# Interface mutations in a nanobody designed against a Txe/YoeB family toxin

The target was a bacterial Txe/YoeB family addiction module toxin.

Target sequence: MEVAFTDDAKVDLNYWKDHNNPKIKERISQLILSIRQHPFKGIGKPEPLKHNLSGMWSRRIDSGNRLVYEVSKERITIHGLRGHYKKR

Starting nanobody, numbered sequentially along the chain: QVQLVESGGGLVQAGGSLRLSCAASGRTSSIDIMGWFRQAPGKEREFVAAIDWDGGNTYYADSVKGRFTISRDNAKNTVYLQMNSLKPEDTAVYYCAASLLLTASYGNPALYAYWGQGTQVTVSS

All structures and mutation effects were computed, and none was measured experimentally.

## 1. T103S and S105Y

When T103S and S105Y were introduced into CDR3 of the starting design, predicted binding improved. Binder S105 had only grazed target L33, whereas Y105 lay against target E26, S29 and L33 and hydrogen-bonded to E26. Binder L102 also gained contact with E26, while position 103 lost its marginal contacts. Tyrosine plausibly suited this partly polar helix surface by combining a broad ring with a hydroxyl, although the two mutations were not separated. This variant became the template, the best design so far and the basis for further mutations.

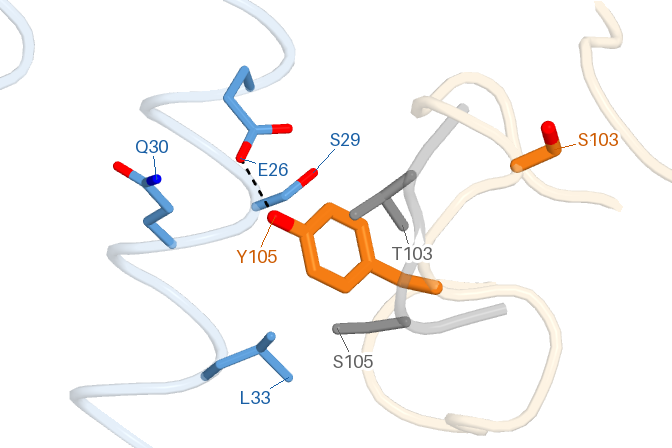
S105Y and T103S beside target E26, S29, Q30 and L33, with old side chains in gray, new ones in orange and target residues in blue. These views use one predicted model apiece and draw its polar contacts as dashes; the text counts only contacts that most of the models share.

## 2. D32R

With D32R applied in CDR1, predicted binding was greatly reduced. Binder D32 had rested against target K17 and formed salt bridges with K17 and K25. The arginine variant could not be placed reliably on the target, probably because it lost this charge pairing and brought a positive group toward the lysines. D32 was kept.

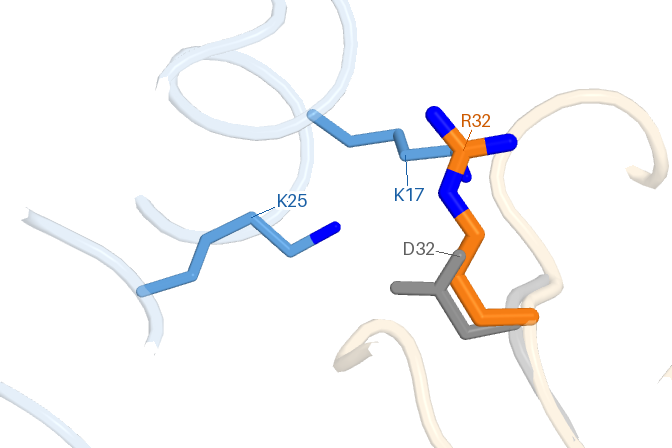
D32R near target K17 and K25, with the variant laid onto the earlier design's pose.

## 3. L100P

Next to the template, the CDR3 variant L100P was predicted to bind about equally well. Proline kept the contact with target L13 and reached K17, but lost the N14 contact and the backbone hydrogen bond to K25. Elsewhere, binder Q1 met target K10 and the backbone of binder S29 hydrogen-bonded to K17, while binder L102 and Y105 disengaged from target E26. The gains and losses apparently balanced, and the template was unchanged.

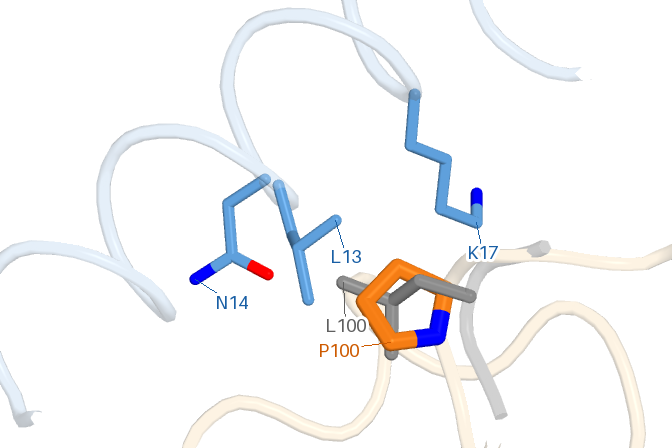
L100P with target L13, N14 and K17.

## 4. S30I and A110P

S30I in CDR1 and A110P in CDR3 together appeared to impair predicted binding. Binder S30 had hydrogen-bonded to target N14, but isoleucine, which has no hydroxyl, only brushed N14 and K17. Binder P110 preserved alanine's contact with target V3 and added one with R36. The missing hydrogen bond may have outweighed that addition, though neither mutation was isolated. Both were discarded.

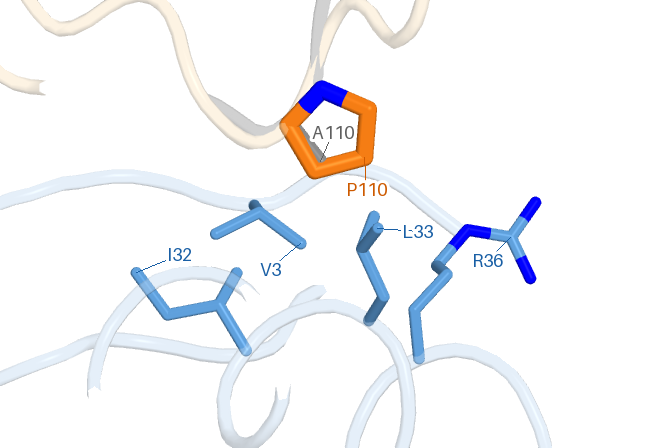
A110P with target V3, I32, L33 and R36.

## 5. L100F and Y112D

The predicted effect of the CDR3 pair L100F and Y112D was strongly unfavorable, and no reliable complex emerged. In the template, binder L100 contacted target L13 and N14 and made a backbone hydrogen bond to K25, while binder Y112 only skimmed target F5. Either the bulkier ring at 100 or the exchange of a ring for a charge at 112 could have disturbed the loop. Neither was retained.

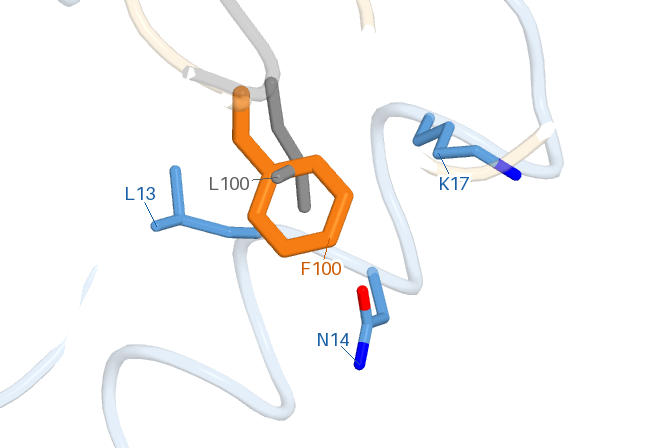
L100F with target L13, N14 and K17.

## 6. S29F and Y114E

When S29F in CDR1 and Y114E in CDR3 were introduced, predicted binding declined. Binder F29 remained peripheral, adding a faint contact with target D18 to the one with K17. Binder E114 stayed against target K10, as tyrosine had, and formed a salt bridge with it, but binder L100 lost contact with target N14. A complementary charge was therefore not enough to make this pair beneficial, and the template stood.

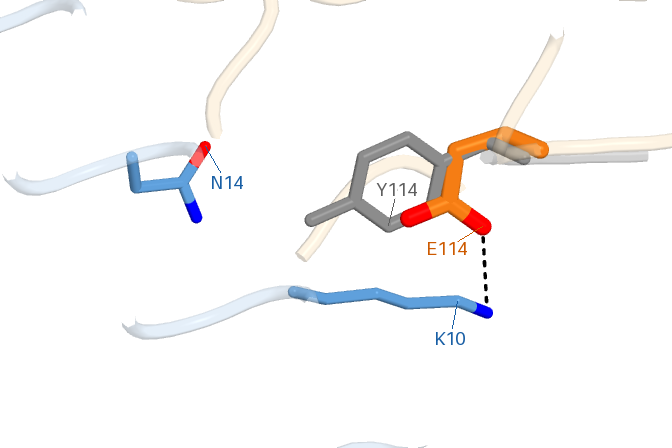
Y114E with target K10 and N14.

## 7. D32L

With D32L applied, predicted binding was sharply reduced, and the binding mode became uncertain. Leucine is close to aspartate in shape but cannot form its salt bridges to target K17 and K25. Since a neutral and a positive replacement had both fared badly, the negative charge itself seemed to be what this CDR1 position required. D32 remained.

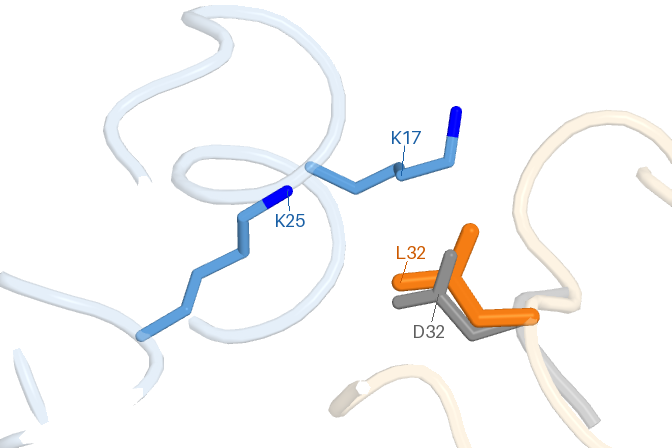
D32L with target K17 and K25.

## 8. Y105L

Next to the template, the Y105L variant was predicted to bind much worse. Leucine retained the contact with target L33 but gave up tyrosine's contacts with target E26 and S29, including the hydrogen bond. Binder L102 also lost E26. A hydrophobic contact with L33 alone seemed insufficient, pointing to the value of tyrosine's reach and polar tip. Y105 was kept.

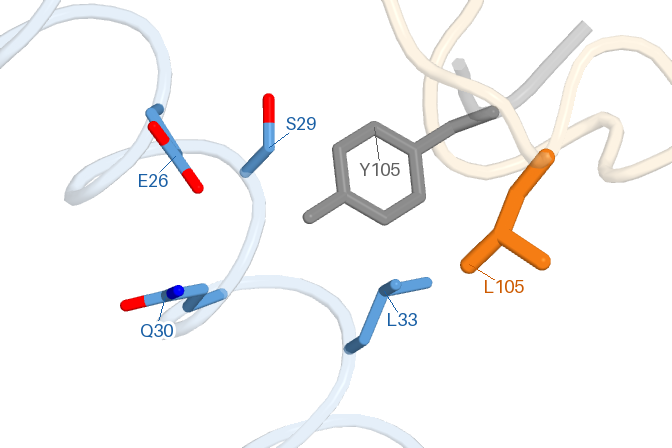
Y105L with target E26, S29, Q30 and L33.

## 9. S30L and L100F

S30L and L100F together appeared to impair predicted binding severely. Binder L30 lay against target N14 and K17 but could not replace serine's hydrogen bond. Binder F100 kept the L13 contact and the backbone bond to K25 while losing N14. Both positions had thus given up an interaction with target N14, and the added hydrophobic bulk apparently did not compensate. Their separate effects were unresolved, and both were dropped.

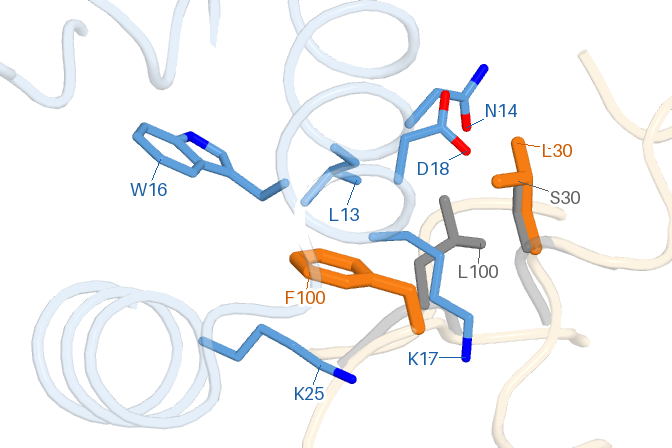
L100F and S30L with target L13, N14, W16, K17, D18 and K25.

## 10. Y114G

The predicted effect of Y114G was strongly unfavorable, leaving no dependable model of the complex. Glycine removed the ring that had rested on target K10, a lysine whose long aliphatic stem offers a good surface for aromatic side chains. It may also have made the end of CDR3 too flexible. Y114 stayed in the template.

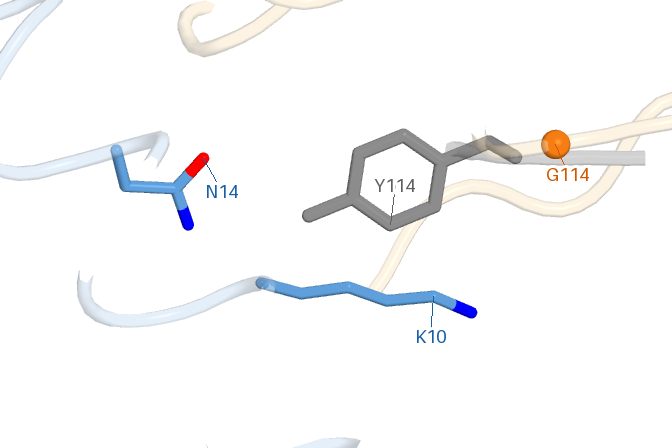
Y114G with target K10 and N14.

## 11. L101I

When L101I was introduced into CDR3, predicted binding declined steeply. Isoleucine still contacted target L13 and K25 but no longer reached I28. Binder L100 also lost its backbone hydrogen bond to K25, and binder L102 and Y105 no longer lay against target E26. These wider losses suggested that branching closer to the backbone had shifted the loop, despite unchanged size and similar hydrophobicity. L101 was retained.

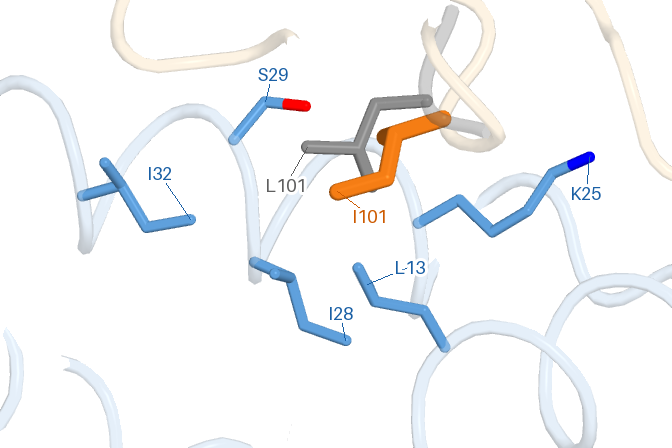
L101I with target L13, K25, I28, S29 and I32.

## 12. L111T

With L111T applied in CDR3, predicted binding was reduced. Binder L111 had nestled against target S29, I32 and L33, whereas threonine made only glancing contact with L33. The shorter, more polar side chain probably left this largely hydrophobic helix patch underfilled. A new contact between binder L101 and target S29 did not offset the loss, and the mutation was set aside.

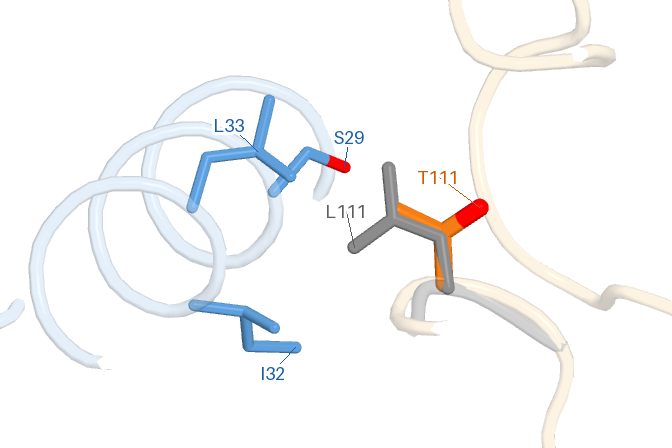
L111T with target S29, I32 and L33.

## 13. A113P

Next to the template, the CDR3 variant A113P was predicted to bind better. Alanine had contacted only F5 on the target strand. Proline kept that contact and extended to K10 and L13 on the neighboring helix. Its compact ring probably filled the space between strand and helix, and may also have stiffened the loop. This variant became the new template.

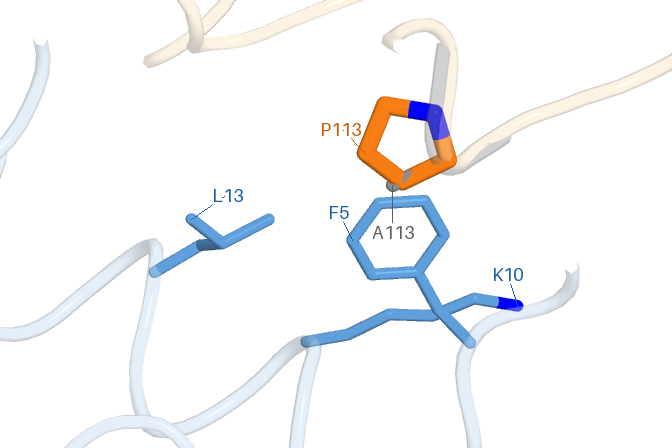
A113P with target F5, K10 and L13.

## 14. Y112N

Y112N appeared to impair predicted binding greatly, and the nanobody no longer had a well-defined position on the target. Binder Y112 had made only slight contact with target F5, so direct contacts did not explain the result. The tyrosine may instead have supported the conformation of CDR3, which would also fit the earlier variant containing Y112D. Y112 was kept.

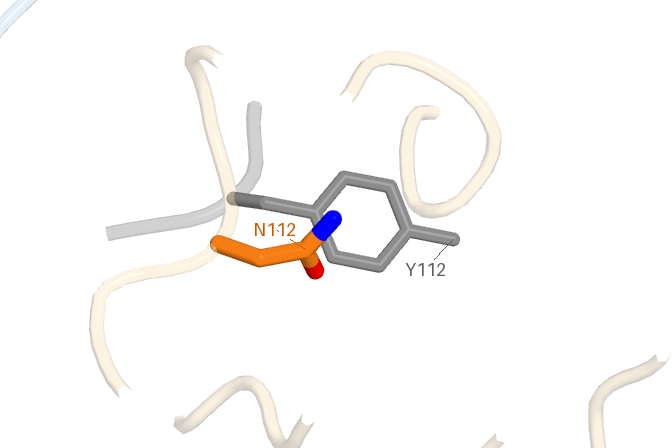
Y112N, with no target residue close enough to be drawn.

## 15. S30G

The predicted effect of S30G was strongly unfavorable. Glycine lost the hydrogen bond to target N14 and merely grazed K17. Unlike the earlier changes at binder position 30, this one was made alone and added no bulk. It therefore suggested that serine contributed in its own right, through its hydroxyl or by restraining CDR1. The template was unchanged.

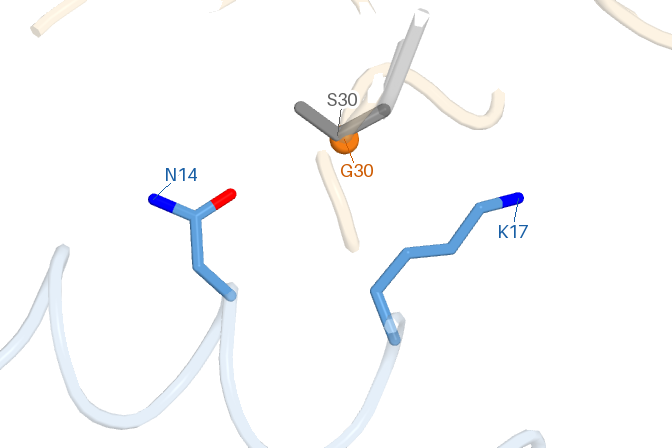
S30G with target N14 and K17.

## 16. Y112W and P113L

When Y112W and P113L were introduced, predicted binding declined sharply. Binder W112 made no persistent target contact, and L113 kept target F5 but lost K10 and L13. Binder R27 lost its N14 contact and its salt bridge to target D18, and binder L100 also left N14. New contacts from binder D54 (a salt bridge), L101 and S103 to target K17, I28 and E26, respectively, did not compensate. The larger side chains may have shifted the whole interface, and neither was adopted.

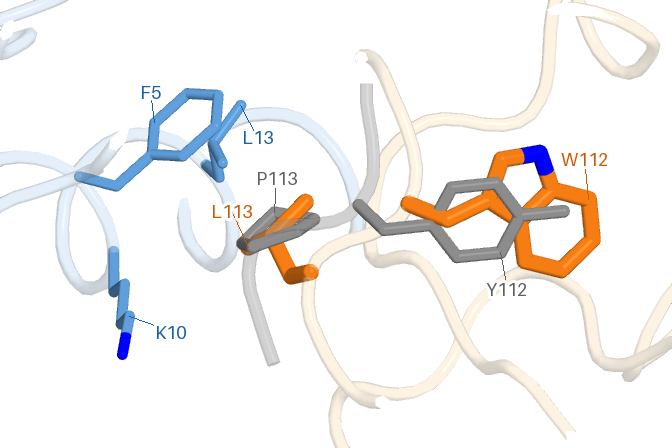
P113L and Y112W with target F5, K10 and L13.

## 17. N108Q

With N108Q applied in CDR3, predicted binding was enhanced. In the template, binder N108 contacted target L33 and hydrogen-bonded to R36. The longer glutamine kept the L33 contact but lost the hydrogen bond. The contacts thus did not account for the gain, although they indicated that the bond to R36 was dispensable. This variant became the template.

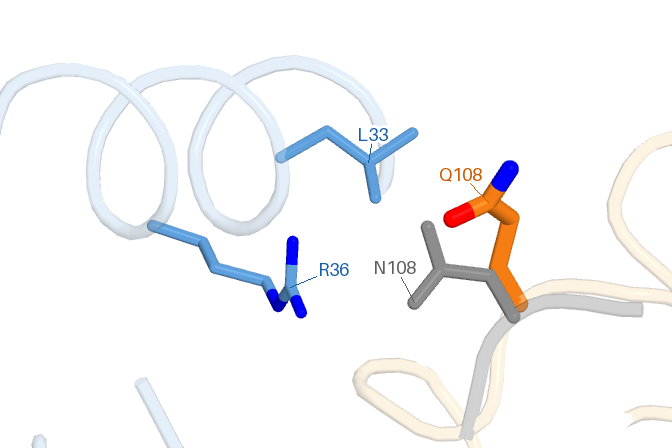
N108Q with target L33 and R36.

## 18. Y105P and A110K

Next to the template, the variant with Y105P and A110K was predicted to bind far worse, and its placement was unreliable. Proline removed the ring and hydroxyl that had engaged target E26, S29 and L33. Lysine put a long, positive side chain where binder A110 had met target V3, near the likewise positive R36. Either change could have been responsible, and both were discarded.

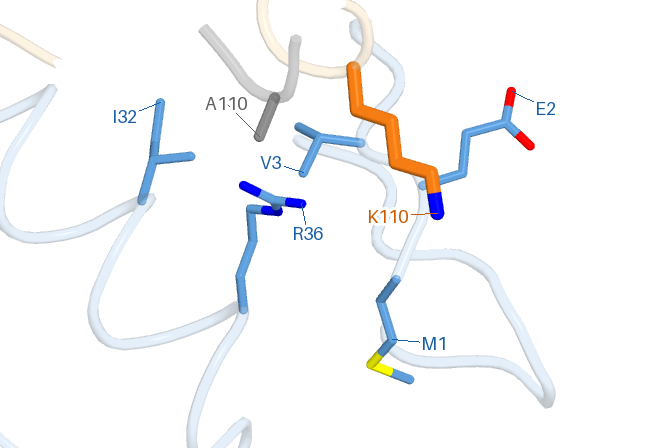
A110K with target M1, E2, V3, I32 and R36.

## 19. S30Q and Y105R

S30Q and Y105R together appeared to impair predicted binding. Binder Q30 still contacted target N14 but hydrogen-bonded to D18 instead. Binder R105 formed a salt bridge with target E26 but lacked tyrosine's close fit against that helix. In addition, binder R27 and L100 lost contact with target N14, and binder D32 no longer rested against K17. The new polar bonds apparently did not repay the lost packing, and the template was kept.

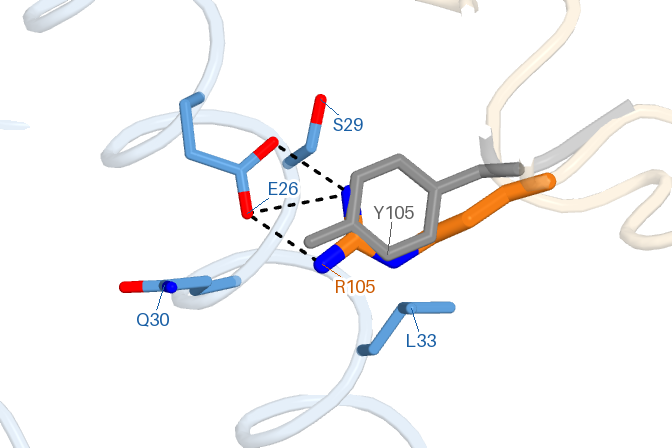
Y105R with target E26, S29, Q30 and L33.

## Final design

The best design was variant 17, which carried T103S, S105Y, N108Q and A113P, all in CDR3. It was predicted to bind far better than the starting nanobody, and its interface was modelled with confidence.

Final sequence: QVQLVESGGGLVQAGGSLRLSCAASGRTSSIDIMGWFRQAPGKEREFVAAIDWDGGNTYYADSVKGRFTISRDNAKNTVYLQMNSLKPEDTAVYYCAASLLLSAYYGQPALYPYWGQGTQVTVSS

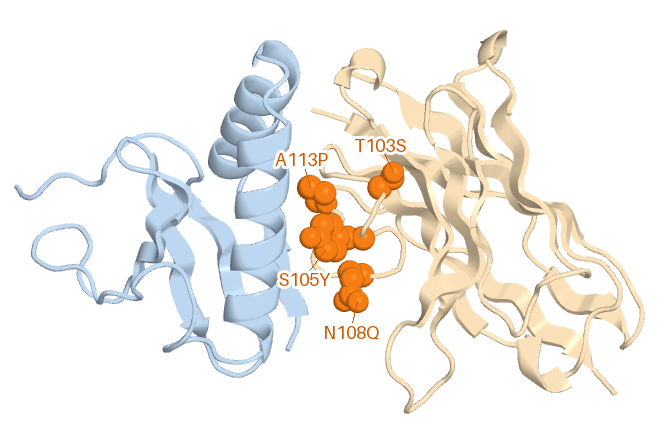
The final complex, with the target in pale blue, the binder in pale orange and side chains that differ from the start as orange spheres.

## What the predictions favored

In CDR1, the predictions favored polar side chains matched to the target helices: a negative charge at binder position 32 for target K17 and K25, and serine at 30 for N14. Binder R27 paired with target D18, although it was never mutated.

In CDR3, they favored closely fitted hydrophobic and aromatic residues. Binder L101 lay against target L13 and K25, L111 covered I32 and L33, and Y105 combined packing along that helix with a hydrogen bond to E26. Binder P113 bridged target F5, K10 and L13, and Y114 rested on K10. Position 100 accepted leucine or proline beside target L13. Glutamine was preferred to asparagine at 108, and tyrosine was favored at 112, both for reasons the contacts did not reveal.

The changes to avoid were removing the charge at binder position 32, using glycine at 30 or 114, placing a β-branched residue at 101 or 111, and replacing Y105 or Y112. Extra bulk at 30, 100, 110 or 113 was tested only in pairs of mutations, all with weaker predicted binding. Variants that replaced an interface tyrosine with a charged residue also fell short despite their new salt bridges, suggesting that this surface favored preserving close packing over adding charge pairs.